# Shaping a nanobody against a nucleotidyltransferase domain protein

Our target is a nucleotidyltransferase domain-containing protein from a Planctomycetota bacterium, possibly just one domain of it. The site brings together its N-terminal helix, part of its beta sheet, and the helices and tail near its C-terminus.

Target sequence: MQNISSVNELLNELKERLAATYGDRLDAVVLFGSEVRGDARADSDIDLLVVLRGPMDDYGIELERSLAAVYPVALRVERRVSVKLLGRRDYEQGDSPLVREVRRTGVAA

Starting nanobody: QVQLVETGGGLVQPGGSLRLSCTASGFTLSLHNATWYRQAPGKQRELVAVISDNGDETNYTDSVRGRFTISRDNTKNMVYLQMNSLKPEDTAVYYCNVNYFLSWGQGTQVTVSS

Predicted complex (target, then binder):
């Protein structure tokens, strides 16, 4: 079972790197799924939601930017970081399977 | 209006107990996990305890395991943190978060001092 102290360290570093990339556009960083529940295996992805303020113009560019920001963490822990991106409004008003899973299992930085 | 409010903090002697409450209004808490965080002066905010949306799973940071208990009452739209055997190191502002709001409330101050 994943202990919360290691989740704290992971989440803090991920937030720090994403904040350096996005500055004031970064609204939230939320870790979710198996990593939070404590049933993550060594080969499981680390599931991360990145929430941005304002509209996103090009999802692919923003995703690539996020992946570049988190890559050093993924390399150090030897696991993939699976990034999803949403705007604040889409998260608050959404009812997708992604949004439901984040609400059910997520921990924000 | 949608609101999440922390209460129950205070001044307590080492070894004492406090019970924090997180009250939700304007939305249904049972669709969300809930997390207690704390932030001591000059420190980063840290996760303390997490409880799943239906209450079946809980987890704690190492420094509070065995002393703190997170619980929820979905019929009252509330989450609790029972804090026993309090230490000066537990002094912090405590926050709850349920991933409905991606912003932080005012929190509730816990001070453990002889």
């Amino acid at each position: 079972m994943q202990n919360i102290s290691s989740v704290n360290e992971l989440l803090n570093e991920l937030k720090e790197r994403l904040a350096a990339t996005y500055g004031d556009r970064l609204d939230a960083v939320v870790l979710f799924g198996s990593e939070v529940r404590g049933d993550a295996r060594a080969d499981s992805d680390i599931d991360l939601l990145v929430v941005l303020r304002g509209p996103m113009d090009d999802y692919g560019i923003e995703l690539e930017r996020s992946l570049a920001a988190v890559y050093p963490v993924a390399l150090r822990v030897e696991r993939r970081v699976s990034v999803k991106l949403l705007g604040r409004r889409d998260y608050e008003q959404g009812d997708s399977p992604l949004v439901r899973e984040v609400r059910r299992t997520g921990v924000a930085a | 209006q949608v609101q999440l409010v922390e209460t129950g903090g205070g001044l307590v002697q080492p070894g004492g107990s406090l019970r924090l409450s997180c009250t939700a209004s304007g939305f249904t808490l049972s669709l969300h996990n809930a997390t207690w965080y704390r932030q001591a002066p000059g420190k980063q905010r840290e996760l303390v305890a997490v409880i799943s949306d239906n209450g079946d799973e809980t987890n704690y940071t190492d420094s509070v395991r065995g002393r703190f208990t997170i619980s929820r009452d979905n019929t009252k739209n509330m989450v609790y943190l029972q804090m026993n055997s309090l230490k000066p190191e537990d002094t912090a502002v405590y926050y709850c978060n349920v991933n409905y709001f991606l912003s932080w409330g005012q929190g509730t101050q816990v001070t453990v001092s002889s």

Every structure and binding effect we discuss comes from calculation, not experiment. Numbering runs sequentially along each chain, without an antibody scheme. Mutations are always in the nanobody, and each mutant is built on and compared with the best so far, the working design.

## N99M+Y100V

We begin in CDR3. N99 hydrogen-bonds to target Y91 and G106, while Y100 grazes target Y91 and R103. Predicted binding is improved, and this becomes the working design. M99 lies against target R103, V100 meets target V30, R103 and G106, and both backbones bond to target Y91. Aliphatic side chains probably suit this partly nonpolar patch, though we cannot divide the credit.

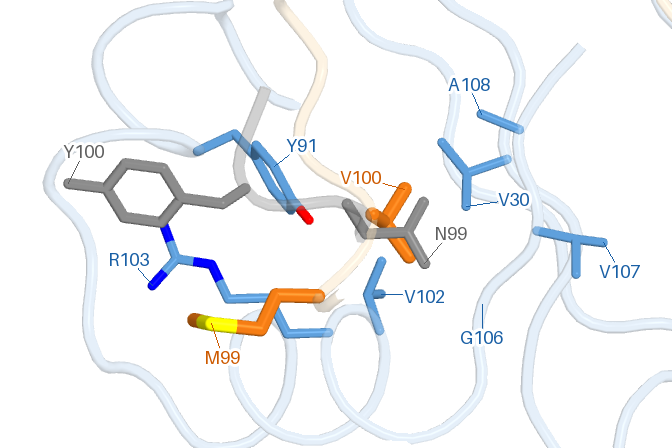
N99M+Y100V near target V30, Y91, R103 and G106, with old side chains gray, new ones orange and target residues blue. Only one of the repeated predictions is pictured each time, with dashes for its possible hydrogen bonds; the text follows the consensus of the predictions, so the two can differ.

## N33D+V100I+L102P

N33, in CDR1, now only brushes target R104. V100 has the contacts just described, and L102 rests on target A28, V51, R88 and Y91. The calculation strongly disfavors this mutant. No reliable complex emerges, so it is only a guess that proline distorts CDR3.

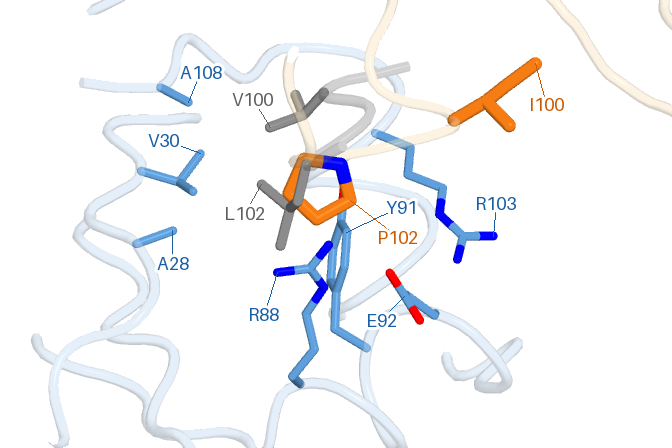
V100I+L102P laid onto the earlier pose, near target A28, V30, R88 and Y91.

## M99V+V100I+S103Y

M99 and V100 both touch target Y91 and R103, and the nanobody's S103 hydrogen-bonds to target R88. Predicted binding is reduced. V99 reaches target V30, G106 and V107, but I100 keeps only target R103, and Y103 loses the hydrogen bond. The losses may outweigh the gains.

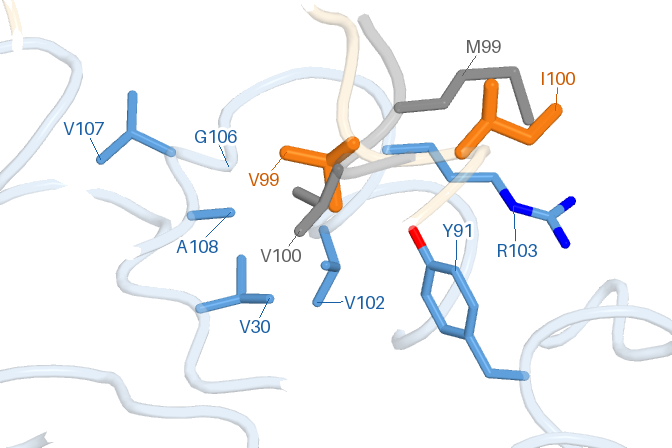
M99V+V100I near target V30, R103 and G106, with the old binder laid onto the new pose.

## V100L

V100 sits against target V30, R103 and G106, its backbone bonded to target Y91. The mutation is predicted to be neutral, and we keep valine. Leucine merely skims target Y91 and R103, and the bond from S103 to target R88 disappears, suggesting that these contacts contribute little.

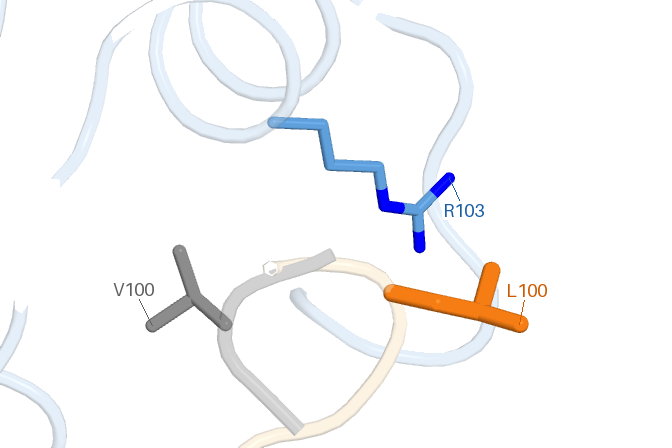
V100L beside target R103, with the old binder laid onto the new pose.

## V50I+L102I+S103D

V50, in CDR2, touches target I4. L102 covers target A28, V51, R88 and Y91, and S103 bonds to that arginine. The combination is predicted to be deleterious. I50 adds target M1, and D103 forms a salt bridge with target R88 but approaches the target's negative E92. I102 loses target V51 and Y91. Repulsion or poorer packing could be responsible.

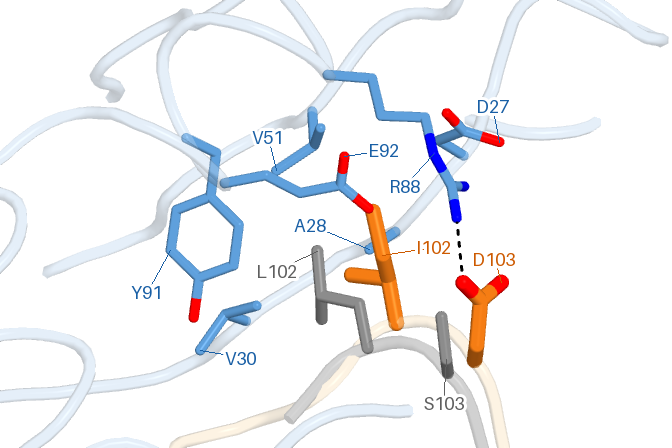
L102I+S103D among target A28, V51, R88, Y91 and E92.

## N59D+V100A+S103L

N59, in CDR2, leans on target I4, V100 on target V30, R103 and G106, and S103 bonds to target R88. The calculation disfavors the mutant. D59 gains target M1 and a bond to the backbone of target I4. However, A100 retains only target R103, L103 forfeits the hydrogen bond, and L102 slips off target A28 and V51. A loosened CDR3 is a plausible cause.

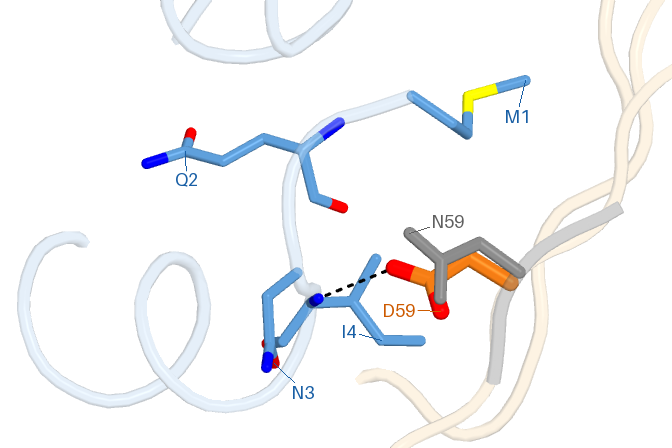
N59D beside target M1, Q2, N3 and I4.

## N33H+L102F

N33 hardly reaches target R104, while L102 occupies the patch around target V51 and Y91. Predicted binding drops. H33 makes a backbone-to-backbone bond with target R104, and F102 keeps leucine's partners while adding target V30. These gains do not explain the result.

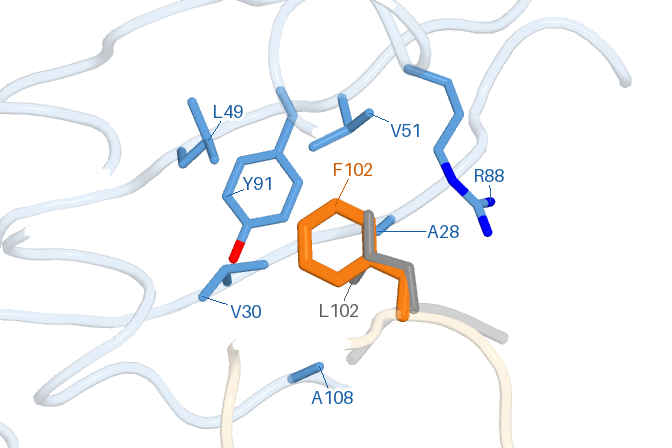
L102F among target A28, V30, V51, R88 and Y91.

## M99N+V100I+L102E

These three CDR3 residues together cover target A28, V30, V51, R88, Y91, R103 and G106. Predicted binding is greatly reduced. There is no trustworthy pose to inspect, but placing an amide and a charge against nonpolar surface would probably cost hydration with little return.

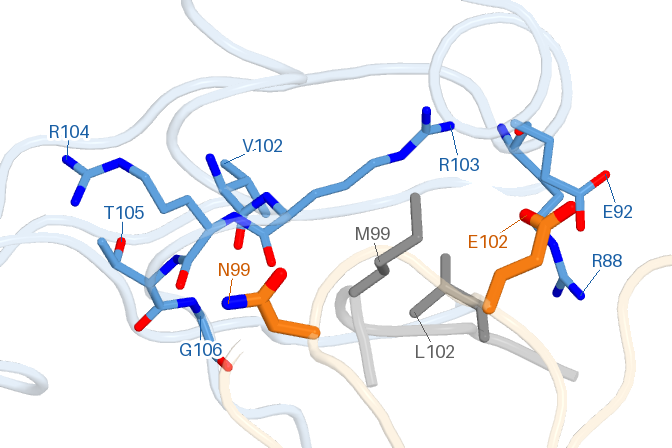
M99N+L102E laid onto the earlier pose, near target R88, E92 and R103.

## N59Q+L102F

N59 contacts target I4, and L102 contacts target A28, V51, R88 and Y91. This pair is disfavored by the calculation. Q59 switches to bonding the backbone of target V36 and R37, F102 again adds target V30, and nanobody D53 gains a salt bridge with target R104. The contacts offer no clear cause. Both phenylalanine mutants fall behind, but neither isolates that mutation.

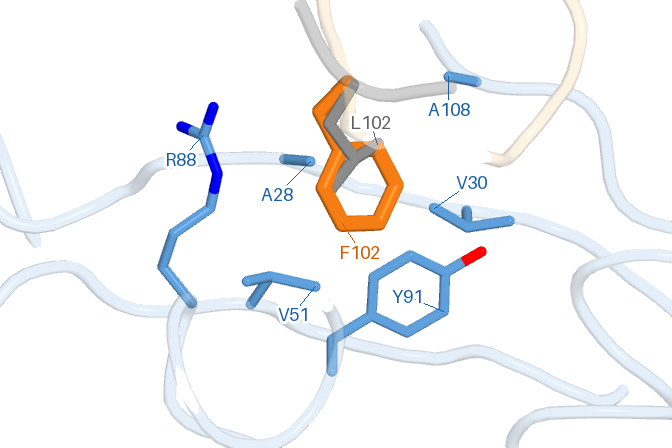
L102F with target A28, V30, V51 and Y91.

## N33R

N33 has just a glancing contact with target R104. Arginine is predicted to be beneficial and joins the working design. It lies along target T105 and hydrogen-bonds to the backbone of target G106. Meanwhile M99 gains target V107, and S103 releases target R88. A long hydrogen-bond donor probably suits the exposed carbonyls where this target helix ends.

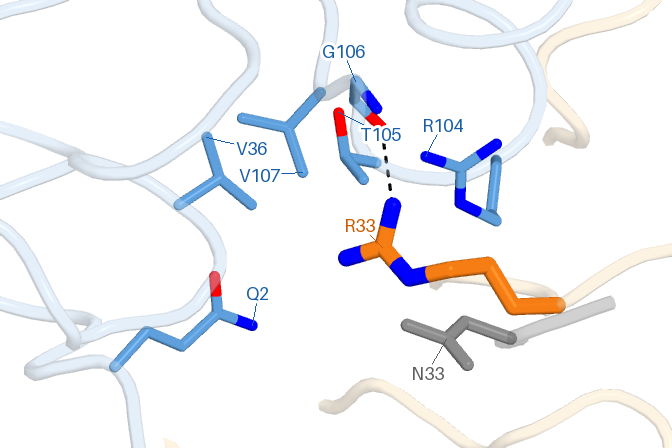
N33R near target R104, T105 and G106.

## R33A+L102Q+S103T

R33 holds target T105 and G106, L102 covers the patch around target V51, and S103 scarcely meets target R88. The mutant is predicted to be strongly deleterious. It yields no dependable structure. Removing arginine's reach and making position 102 polar could both contribute.

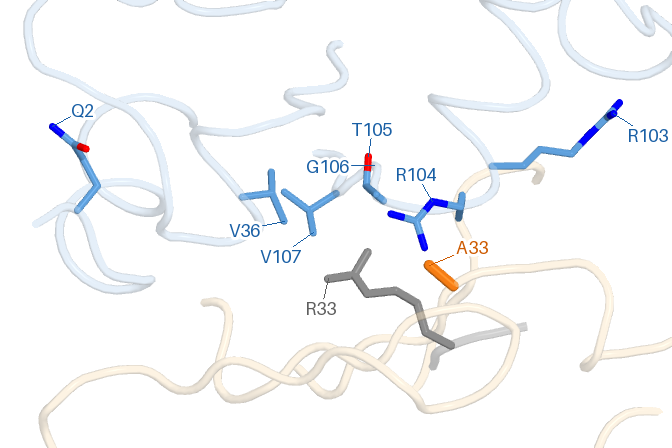
R33A near target R104, T105 and G106.

## N59Y

N59 now touches target M1 and I4 and bonds to the backbone of target Q2. With tyrosine, predicted binding is reduced. The packing survives but the hydrogen bond does not, suggesting that a small amide fits this stretch of backbone better than a bulky ring.

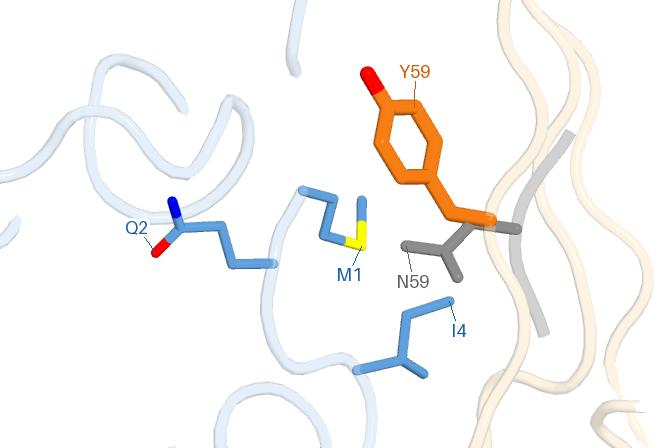
N59Y beside target M1, Q2 and I4.

## L31D+H32W+A34V

None of these CDR1 residues has a persistent target contact in the working design. The calculation favors the mutant, and we carry all three mutations forward. W32 settles against target R103, while D31 and V34 find no stable partner. Tryptophan's broad ring suits an arginine neighbor and may explain the gain, though the other two could help by shaping the loop.

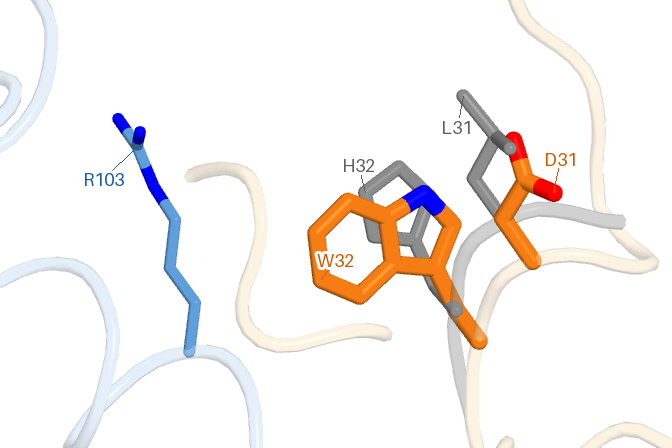
L31D+H32W shown with target R103.

## N59D+M99E

N59 contacts target Q2 and I4. M99 now nestles among target V30, V102, R103, G106, V107 and A108, its backbone bonded to target Y91. Predicted binding falls sharply. D59 bonds to the backbone of target N3 and I4, but E99 keeps only target R103, which W32 leaves, and nanobody T61 loses target I4. Charge probably fits poorly in methionine's largely nonpolar pocket.

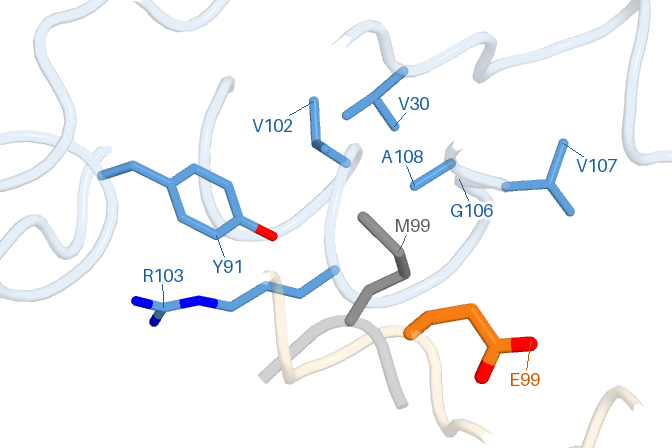
M99E among target V30, V102, R103 and V107.

## R33L+V100I+L102Y

R33 bonds to the backbone of target R104 and G106, V100 now only grazes target Y91 and R103, and L102 rests on target V51, R88 and Y91. The set is heavily disfavored by the calculation. L33 loses arginine's bonds, and M99 loses target V107. Y102 trades target V51 and R88 for target D27 and A28. New hydrogen bonds, from Y102 to target D27 and from I100's backbone to target R103, apparently cannot compensate.

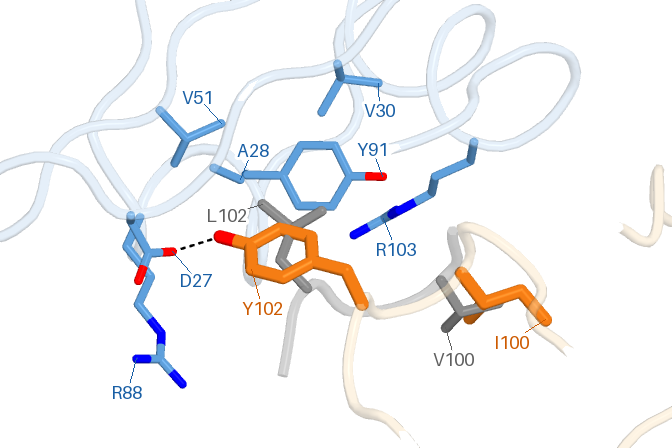
V100I+L102Y near target D27, A28, Y91 and R103.

## M99D

M99 fills the pocket between target V30, V102 and the tail. This single mutation is predicted to be highly deleterious. Aspartate touches only target G106, and W32 loses target R103, although V100 regains contacts with target Y91 and R103. As with glutamate, the likely costs are lost packing and a charge facing nonpolar surface, and here position 99 is isolated.

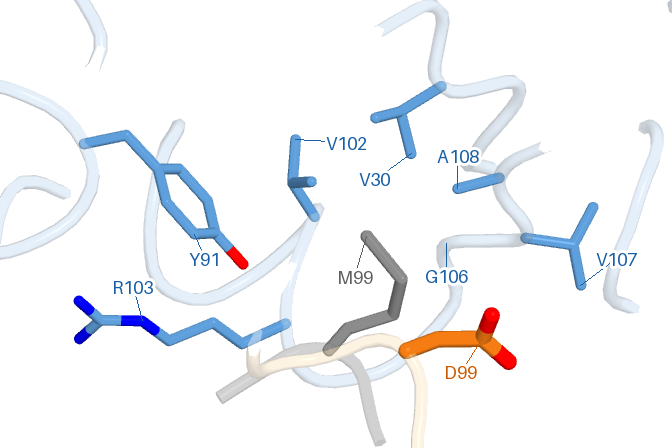
M99D among target V30, V102, G106 and V107.

## W32M+R33M+V100I

W32 lies against target R103, R33 engages target R104 through G106, and V100 lightly touches target Y91 and R103. Predicted binding is reduced. M32 has no lasting contact, M33 meets target M1 and T105 without hydrogen bonds, and I100 stays peripheral. Methionine seemingly replaces neither the ring nor the donor, though their effects are not separated.

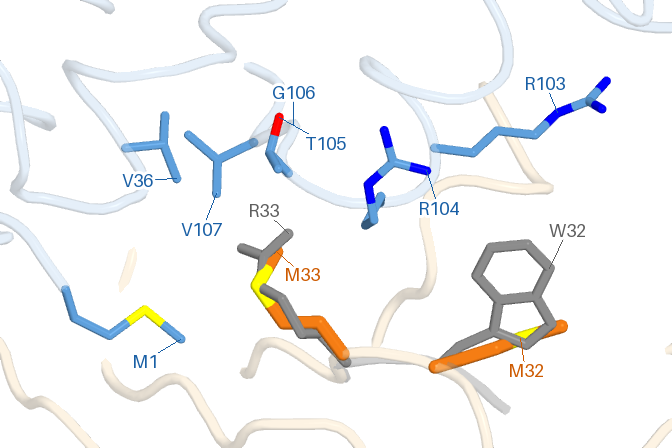
W32M+R33M near target M1, R103, T105 and G106.

## L31D+H32W+N33R+A34V+N99M+Y100V

These mutations make up the best design overall. Its predicted binding is greatly improved over the start, and its interface is modelled with confidence.

Final nanobody: QVQLVETGGGLVQPGGSLRLSCTASGFTLSDWRVTWYRQAPGKQRELVAVISDNGDETNYTDSVRGRFTISRDNTKNMVYLQMNSLKPEDTAVYYCNVMVFLSWGQGTQVTVSS

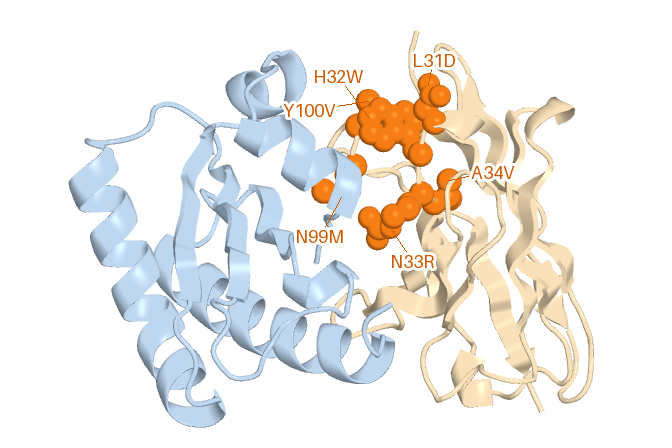
The final complex, with the target pale blue, the nanobody pale orange and side chains that differ from the start as orange spheres.

So what does this target want? In CDR3, the predictions favor a flexible hydrophobic methionine at 99 for the pocket by target V30, V102 and V107, and leucine at 102 against target V51, R88 and Y91. Every replacement of that leucine fares worse, though always alongside other mutations. Position 100 accepts valine or leucine.

In CDR1, they favor arginine at 33, donating hydrogen bonds to the target's helix end, and probably tryptophan at 32 against target R103. In CDR2, they favor a small amide at 59 for the backbone of target Q2. Nanobody framework residues Y37, L47, T61 and D62 also contact the target's tail and first helix, but remain unvaried.

The predictions argue against acidic residues at 99 and a bulky ring at 59 and, less directly, against polar residues or proline at 102 and the loss of arginine at 33. Extra contacts alone do not guarantee better predicted binding.